Engineer: The target is a DUF2268 domain-containing protein from Bacillales, possibly a single domain of it: MGVISTDEWLKKDFDRPVQMMEKLKGAFRNTLDGDVIYQHLMKHGMYSPTQRTKLTWEHLRDNDAWKKTQALFMAYKKLWGGPDVPIYIFPLMSSGMRKKTNEMKSGLAFEDKLFLFYDKDIDDKEMEAVLIHEYHHVCRLHHLEKEQKEFTLLDTMVMEGLAERTVERYLGAKYLARWTKLYQEDKLQEFWSKHIEGQHSIKRTEPLHDILLRGQKGYPHMLGYCCGFYLVGKSEKISVKKSFIIQSEEFL

The starting minibinder is: RRISPEEFLRKILDVFGNSLVDLLKLLVDAFRLYARKYGGSPEEFAEAIERVLGDEMAEAFLEELEEQ

Co-folded model of the target and the binder:
């Protein structure tokens, strides 16, 4: 499996992304129409066809983004002993659209598949950072064997913290996402005590989960993400493989 | 050919609920797609959310739509 030839899909159907999504219906058990699939992928970074995003597609193809990602995937799959999953690569949405989804990731991870969205000027280390982050999610989702409706806020925070700390481990702080740098540690300790410590067991199905995770409704921006990064970072180092199976509560 | 809001919602959750997505955003996006395709009101969709996820999420859904 590994990287799917979505470059061939784009060659044919760049201007018709809904038609292109017909090839993905099987990956979603044929339960959704292509227009539904496309609209949800757009909310996670997938391009819409414009002159700018066509240039993105052409640059990614000319820079061998699919081949480079396949090589990185094979290396990390072997290193981590991770699952063999299909990886779908598409051009990232334009920068104007990104402002609306600024806290969104450049990919979307499932237990059994992975979507990556690359900007025109993504360099090889940025490709690696995105893959590390998102493939860590795939590996941990695969090994935890916990239904995501049962995830607590702590589970989500640890999931995001582990993925980004793994980027830091392999690539250093330069390639960390910008949200990891929003607050100093003393502020994060304060935020944890005030906002998270008493309510990290709320379920993903409760609206407060997402509010705290993203820092909405008057909470600090990216509160849960930053607190998860802080929490994981202050713990004793564990192997990356251990990080796929360790229970979130062990970080408390 | 028209499916109920609840059936549509359950399909969306079955497919995308098993990924690391924000559920509130998923619900808002699901409603907008449903309304565009089949019509219907936010209140009708909120009733489906209440049956599947509970009244707190249904209220949050309506509040989020008003803020946008």
């Amino acid at each position: 499996m590994g990287v799917i030839s979505t470059d061939e899909w784009l060659k044919k159907d760049f201007d018709r992304p809904v038609q292109m999504m017909e090839k993905l219906k099987g990956a979603f058990r044929n339960t959704l129409d292509g227009d539904v699939i496309y609209q949800h992928l757009m909310k996670h970074g997938m391009y819409s066809p414009t002159q700018r995003t066509k240039l993105t597609w052409e640059h990614l193809r000319d820079n061998d983004a699919w081949k480079k990602t396949q090589a990185l995937f094979m290396a990390y799959k072997k290193l981590w002993g991770g699952p063999d999953v299909p990886i779908y690569i598409f051009p990232l949405m334009s920068s104007g659209m990104r402002k609306k989804t600024n806290e969104m990731k450049s990919g979307l991870a499932f237990e059994d598949k992975l979507f990556l969205f690359y900007d025109k000027d993504i360099d090889d280390k940025e490709m690696e950072a995105v893959l590390i982050h998102e493939y860590h999610h795939v590996c941990r989702l695969h090994h935890l064997e916990k239904e995501q409706k049962e995830f607590t806020l702590l589970d989500t925070m640890v999931m995001e913290g582990l993925a980004e700390r793994t980027v830091e481990r392999y690539l250093g702080a330069k390639y960390l996402a910008r949200w990891t740098k929003l607050y100093q540690e003393d502020k994060l300790q304060e935020f944890w005590s005030k906002h998270i410590e008493g309510q990290h067991s709320i379920k993903r199905t409760e609206p407060l989960h997402d509010i705290l995770l993203r820092g909405q409704k008057g909470y600090p921006h990216m509160l849960g993400y930053c607190c998860g990064f802080y929490l994981v970072g202050k713990s004793e180092k564990i192997s990356v493989k251990k990080s796929f199976i360790i229970q979130s509560e062990e970080f408390l | 050919r028209r499916i109920s809001p609840e059936e549509f919602l359950r399909k969306i959750l079955d497919v995308f609920g098993n990924s690391l997505v924000d559920l509130l955003k998923l619900l808002v996006d699901a409603f907008r797609l449903y309304a565009r395709k089949y019509g219907g009101s936010p209140e009708e969709f909120a009733e489906a959310i209440e049956r599947v996820l509970g009244d707190e999420m249904a209220e949050a859904f309506l509040e989020e739509l008003e803020e946008q």

Analyst: All structures and binding effects here are computed predictions, not laboratory measurements.

Engineer: The first step is V15M, in the binder's first helix, where valine rests against the target's Phe28 and Leu32. What happens?

Analyst: The result is a better predicted binder and becomes the template. Met15 keeps the Phe28 contact, while binder Asp14 loses its bonds to target Arg29. A flexible side chain may suit this hydrophobic patch, but the contacts don't explain the gain.

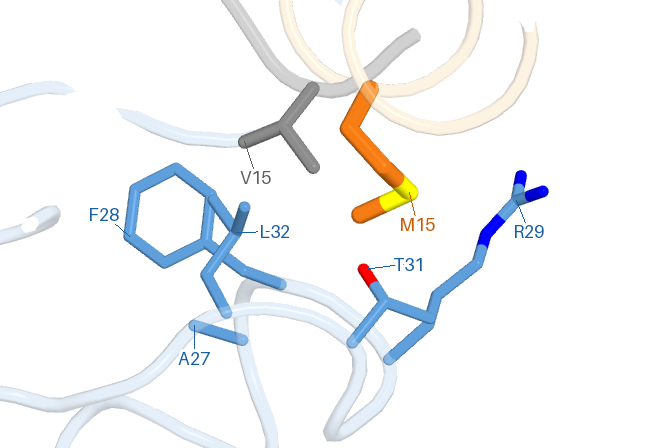
V15M near target Phe28 and Leu32, with the old side chain gray, the new one orange and target residues blue. Throughout, dashed lines are the polar contacts of just the one model drawn; only those that persist from model to model count as bonds in the text.

Engineer: What about L26V and L33Y in helix 2? These leucines touch the target's His40 and Val36, respectively.

Analyst: Predicted binding is about the same, so the template stays. Val26 hardly reaches His40, while Tyr33 keeps Val36 and hydrogen-bonds to target Asp35. A loss and a gain may cancel.

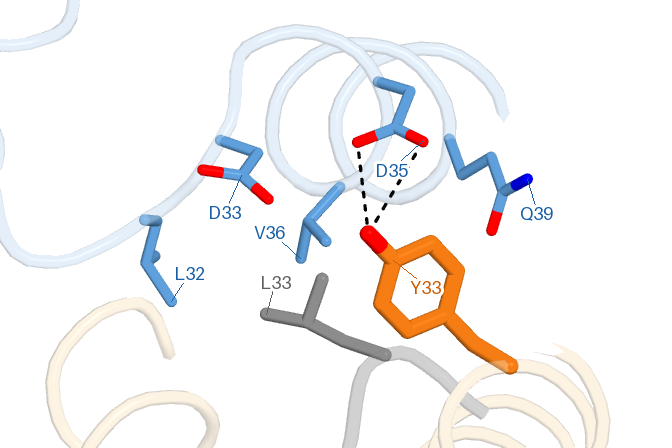
L33Y beside target Asp35 and Val36.

Engineer: Next come K11R and K25D. Binder Lys11 has no stable target contact, and Lys25 only grazes target Lys43.

Analyst: The calculation strongly favors the pair, and both enter the template. Arg11 brushes the target's Thr31 and Leu32, and Asp25 brushes Lys43. Putting a negative charge in place of a positive one near that lysine could help, though such light contacts leave the size of the gain unexplained.

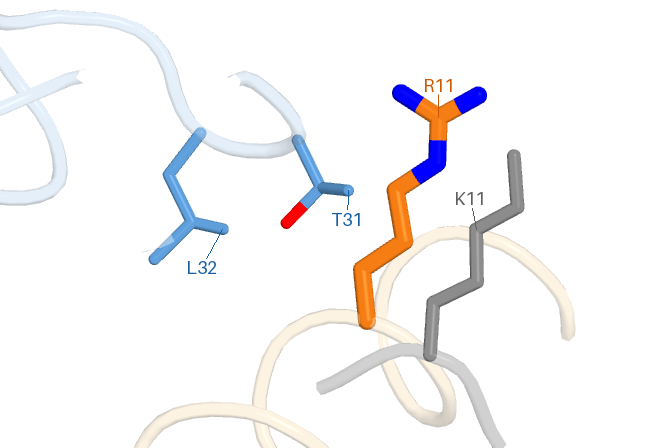
K11R near target Thr31 and Leu32.

Engineer: And D22A with K37Q? Asp22, in the loop before helix 2, forms a salt bridge with target Arg214 but lies near Asp210. Binder Lys37 pairs with target Asp33 and Asp35.

Analyst: This design is predicted to bind worse and is dropped. Ala22 only rests on Asp210, and Gln37 hydrogen-bonds to Asp33. Losing the salt bridges probably costs more than removing the repulsion gains.

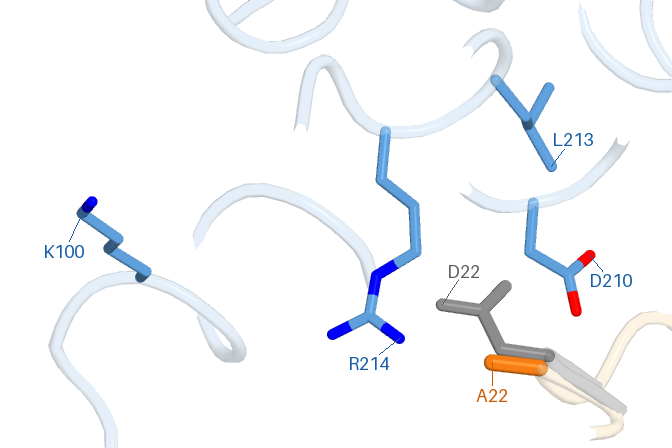
D22A beside target Asp210 and Arg214.

Engineer: How do L23W, D29S and A60E fare? Leu23 touches target Thr205 and bonds to Asp210 through its backbone, Asp29 pairs with target Lys43, and Ala60, in helix 4, lies on target Pro207.

Analyst: They are disfavored by the calculation, and the template stands. Trp23 adds contacts with the target's Lys149 and Arg204, and Glu60 pairs with its Lys217, but Ser29 gives up the Lys43 salt bridge. That loss may outweigh the additions, though no replacement is isolated.

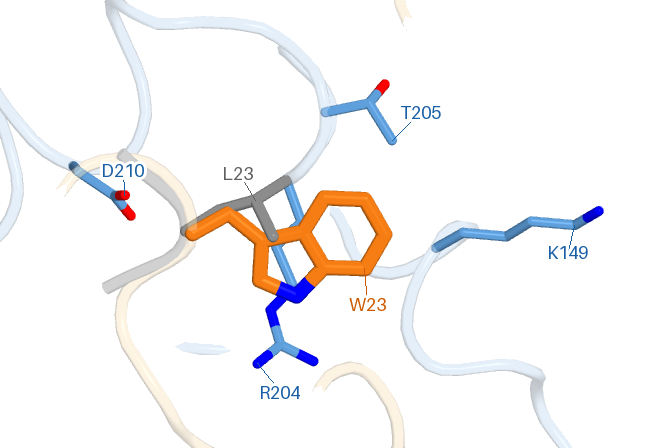
L23W among target Lys149, Arg204, Thr205 and Asp210.

Engineer: Then F16A and L33I. Binder Phe16 nestles among the target's Phe28, Leu32, His40 and Phe110, while Leu33 meets its Val36 and Gln39.

Analyst: Together they give a better predicted binder, our new template. Ala16 merely skims Phe110, and Ile33 keeps the leucine's partners. Binder Arg11 now hydrogen-bonds to the backbone of target Thr31 and packs against Leu32, so helix 1 may settle differently. Neither replacement can take the credit alone.

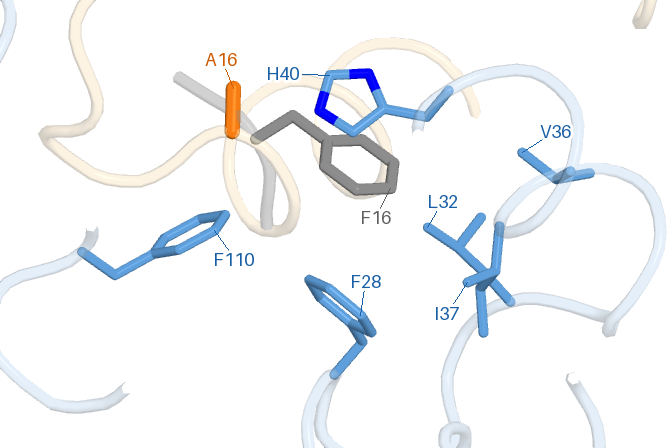
F16A among target Phe28, Leu32, His40 and Phe110.

Engineer: What of D14E and V21T? Binder Asp14 pairs with target Arg29, and Val21, in the loop, touches target His44 and bonds to Arg204 through its backbone.

Analyst: The calculation shows no real preference, so neither is kept. Glu14 preserves the salt bridge, while Thr21 keeps valine's contacts, touches target His40 and hydrogen-bonds to His44. Both positions seem to tolerate close relatives.

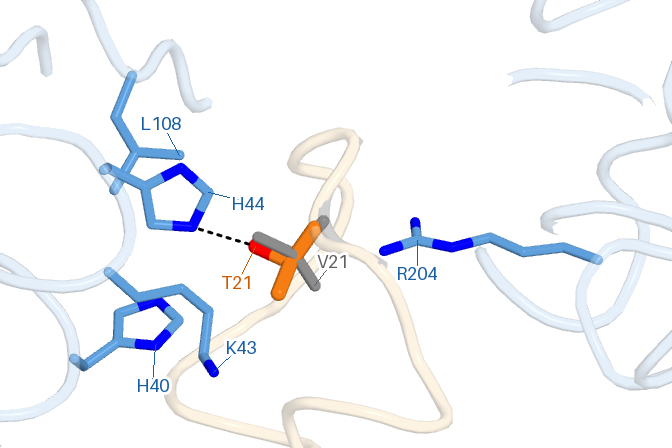
V21T near target His40, His44 and Arg204.

Engineer: Now A16R, E56K and M57Y. Ala16 skims target Phe110. In helix 4, Glu56 lies on target Pro207 near the like-charged Glu206, and Met57 covers Thr205 and Pro207.

Analyst: That makes a far poorer predicted binder, which is set aside. Lys56 pairs with Glu206 and Tyr57 also touches it, but Arg16 brings positive charge close to target Arg204. Repulsion in a largely hydrophobic site is a plausible cause, though the other replacements may contribute.

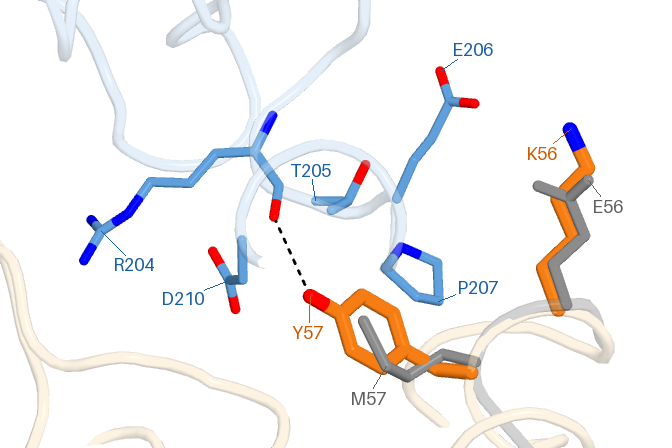
M57Y and E56K beside target Thr205, Glu206 and Pro207.

Engineer: Consider R11I with E56I. Arg11 has its hydrogen bond to target Thr31 and packs there and on Leu32, while Glu56 still sits by Glu206 and Pro207.

Analyst: The pair is predicted to bind much worse, leaving the template unchanged. Ile11 keeps the packing, but its side chain cannot hydrogen-bond, which may matter. Ile56 stays on Pro207. Again, removing the repulsion at position 56 fails to rescue a design.

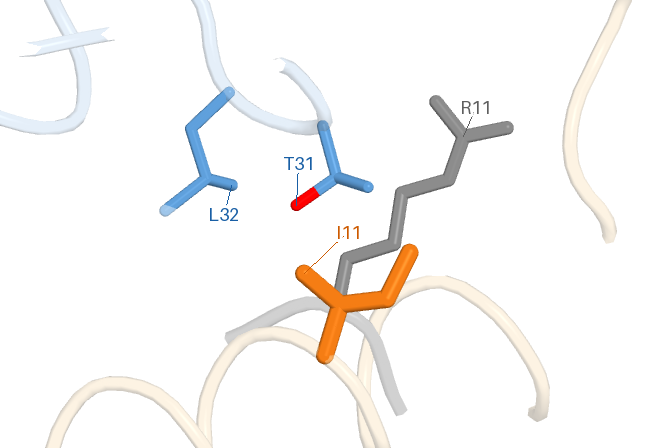
R11I beside target Thr31 and Leu32.

Engineer: What happens with M15G and R36Q? Met15 now contacts the target's Phe28, Leu32 and His40, and Arg36, in helix 2, hydrogen-bonds to its Gln39.

Analyst: The calculation strongly disfavors them, and both are dropped. Gly15 scarcely meets the hydrophobic patch, Gln36 has no lasting partner, and binder Arg11 loses its Thr31 bond. Glycine probably leaves a gap and may loosen the helix.

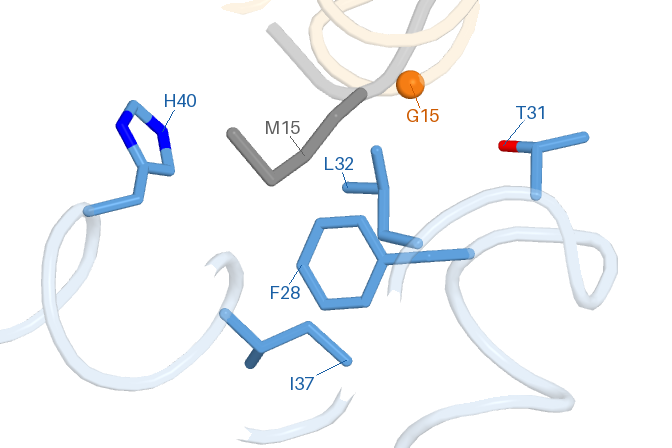
M15G near target Phe28, Leu32 and His40.

Engineer: And R11F with L26F? Arg11 holds target Thr31 and Leu32, while Leu26 now only grazes target His40.

Analyst: This is a much poorer predicted binder and goes no further. Phe26 packs against His40, but Phe11 retains only Thr31, without the hydrogen bond. Alongside R11I, this suggests that position 11 prefers arginine to a hydrophobic residue, although each came with another replacement.

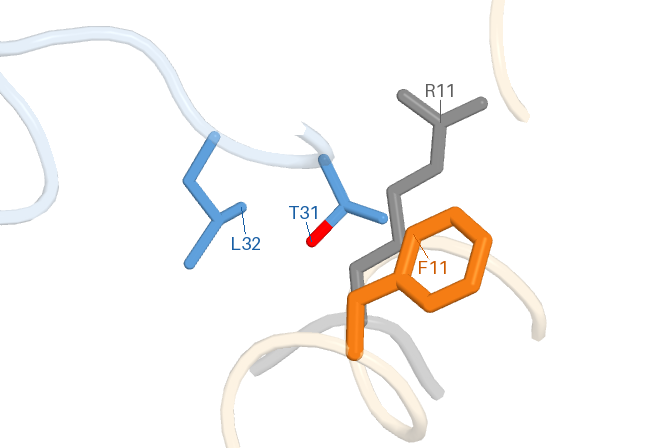
R11F beside target Thr31 and Leu32.

Engineer: What does D29L do alone? The binder's aspartate packs against target Lys43 and forms a salt bridge with it.

Analyst: It is predicted to bind far worse, so the template holds. Leu29 touches the target's Gln39, His40 and Lys43, but in this setting the extra packing apparently cannot replace the charge pair.

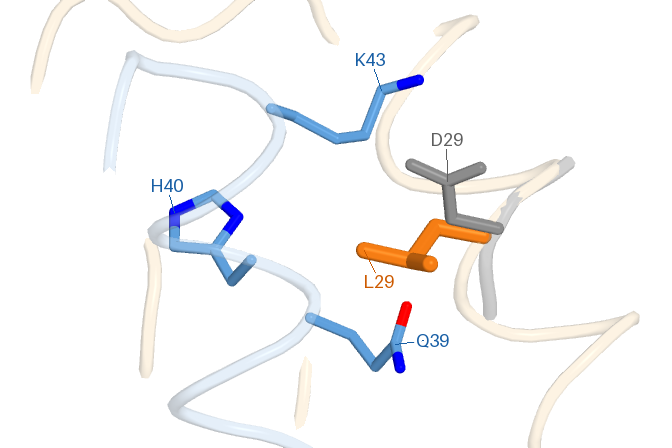
D29L near target Gln39, His40 and Lys43.

Engineer: Suppose A16F, L20G and D29L come together. Ala16 skims target Phe110, the loop's Leu20 packs against target Phe151 and Met159, and Asp29 pairs with Lys43.

Analyst: The combination is favored by the calculation, and all of it enters the template. Phe16 meets the target's Phe28 and His40, Leu29 also lies on His40, and Gly20 lightly touches Leu108, Ala109 and Arg214. Binder Arg11 trades Thr31 for target Asn30. Since D29L alone is strongly disfavored, its effect seems to depend on context. Glycine may let the loop reseat while phenylalanine refills its site, but their contributions cannot be separated.

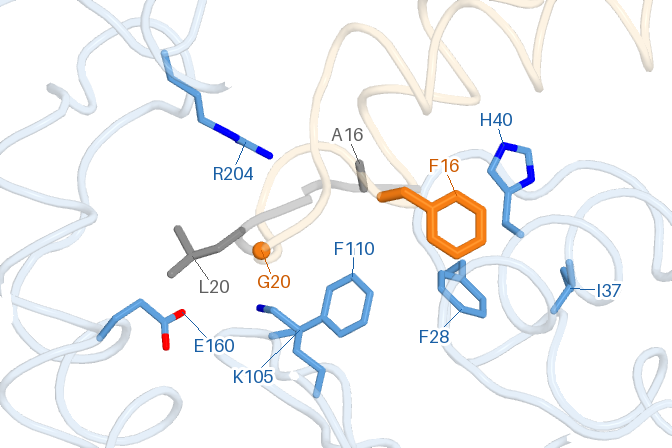
L20G and A16F, with target Phe28, His40, Phe110 and Arg204.

Engineer: How about K37L and E63H? Lys37 pairs with target Asp33 and Asp35, and Glu63, in helix 4, only brushes target Lys217.

Analyst: They yield a far poorer predicted binder and are discarded. Leu37 finds no steady partner, while His63 still brushes Lys217. The lost salt bridges are the likely cause, consistent with the step containing K37Q.

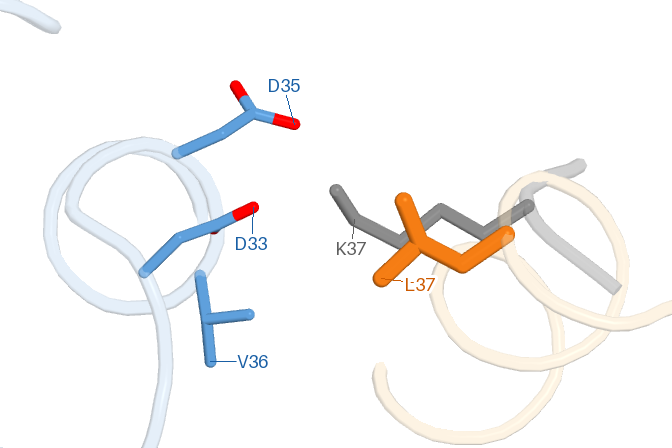
K37L near target Asp33 and Asp35.

Engineer: Take I3M and D22S. Ile3, near the binder's N-terminus, grazes target Leu32, and Asp22 pairs with target Arg214 beside Asp210.

Analyst: Predicted binding is essentially unchanged, and the template remains. Met3 packs against Leu32, and Ser22 exchanges the salt bridge for a hydrogen bond to Asp210. That bridge therefore looks replaceable, which points more toward K37Q in the earlier step with D22A.

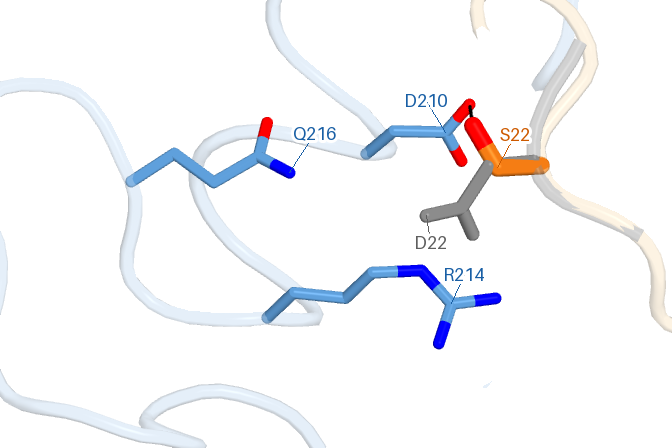
D22S beside target Asp210 and Arg214.

Engineer: Which design is best overall?

Analyst: The current template, carrying K11R, V15M, L20G, K25D, D29L and L33I, with Phe16 restored. It is predicted to bind far better than the start, with a confidently modelled interface: RRISPEEFLRRILDMFGNSGVDLLDLLVLAFRIYARKYGGSPEEFAEAIERVLGDEMAEAFLEELEEQ

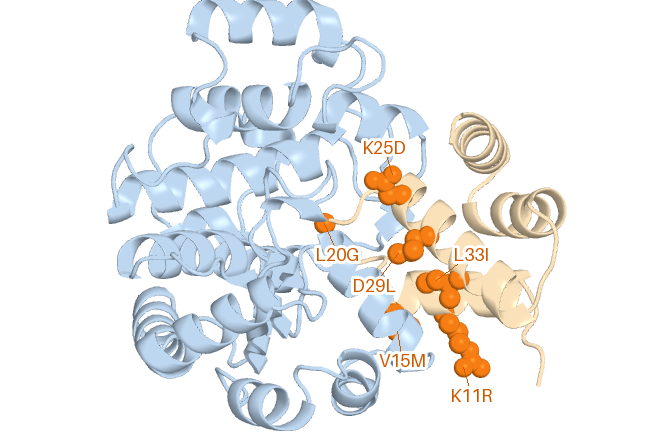
The final complex, with the target pale blue, the binder pale orange and side chains that differ from the start as orange spheres.

Engineer: So what does this target want from a binder?

Analyst: The predictions favor hydrophobic cover from helix 1, with Phe8, Ile12 and Met15 on the target patch around Phe28 and Leu32. Beside them, they favor arginine at binder position 11 and an acidic residue at 14, facing target Arg29. Position 16 accepts phenylalanine or alanine, depending on context.

Binder residues 17 to 23 supply backbone hydrogen bonds to target Arg204 and Asp210, with aspartate or serine tolerated at 22. In helix 2, Asp25 sits by target Lys43, Leu26 and Leu29 cover His40, Ile33 meets Gln39, and Lys37 pairs with Asp33 and Asp35. Helix 4 rests on target Pro207.

The predictions argue against hydrophobic residues at binder position 11, glycine at 15, arginine at 16 and neutral residues at 37, though all of these appear only in combinations. They also favor keeping aspartate at 29 unless leucine arrives together with Phe16 and Gly20.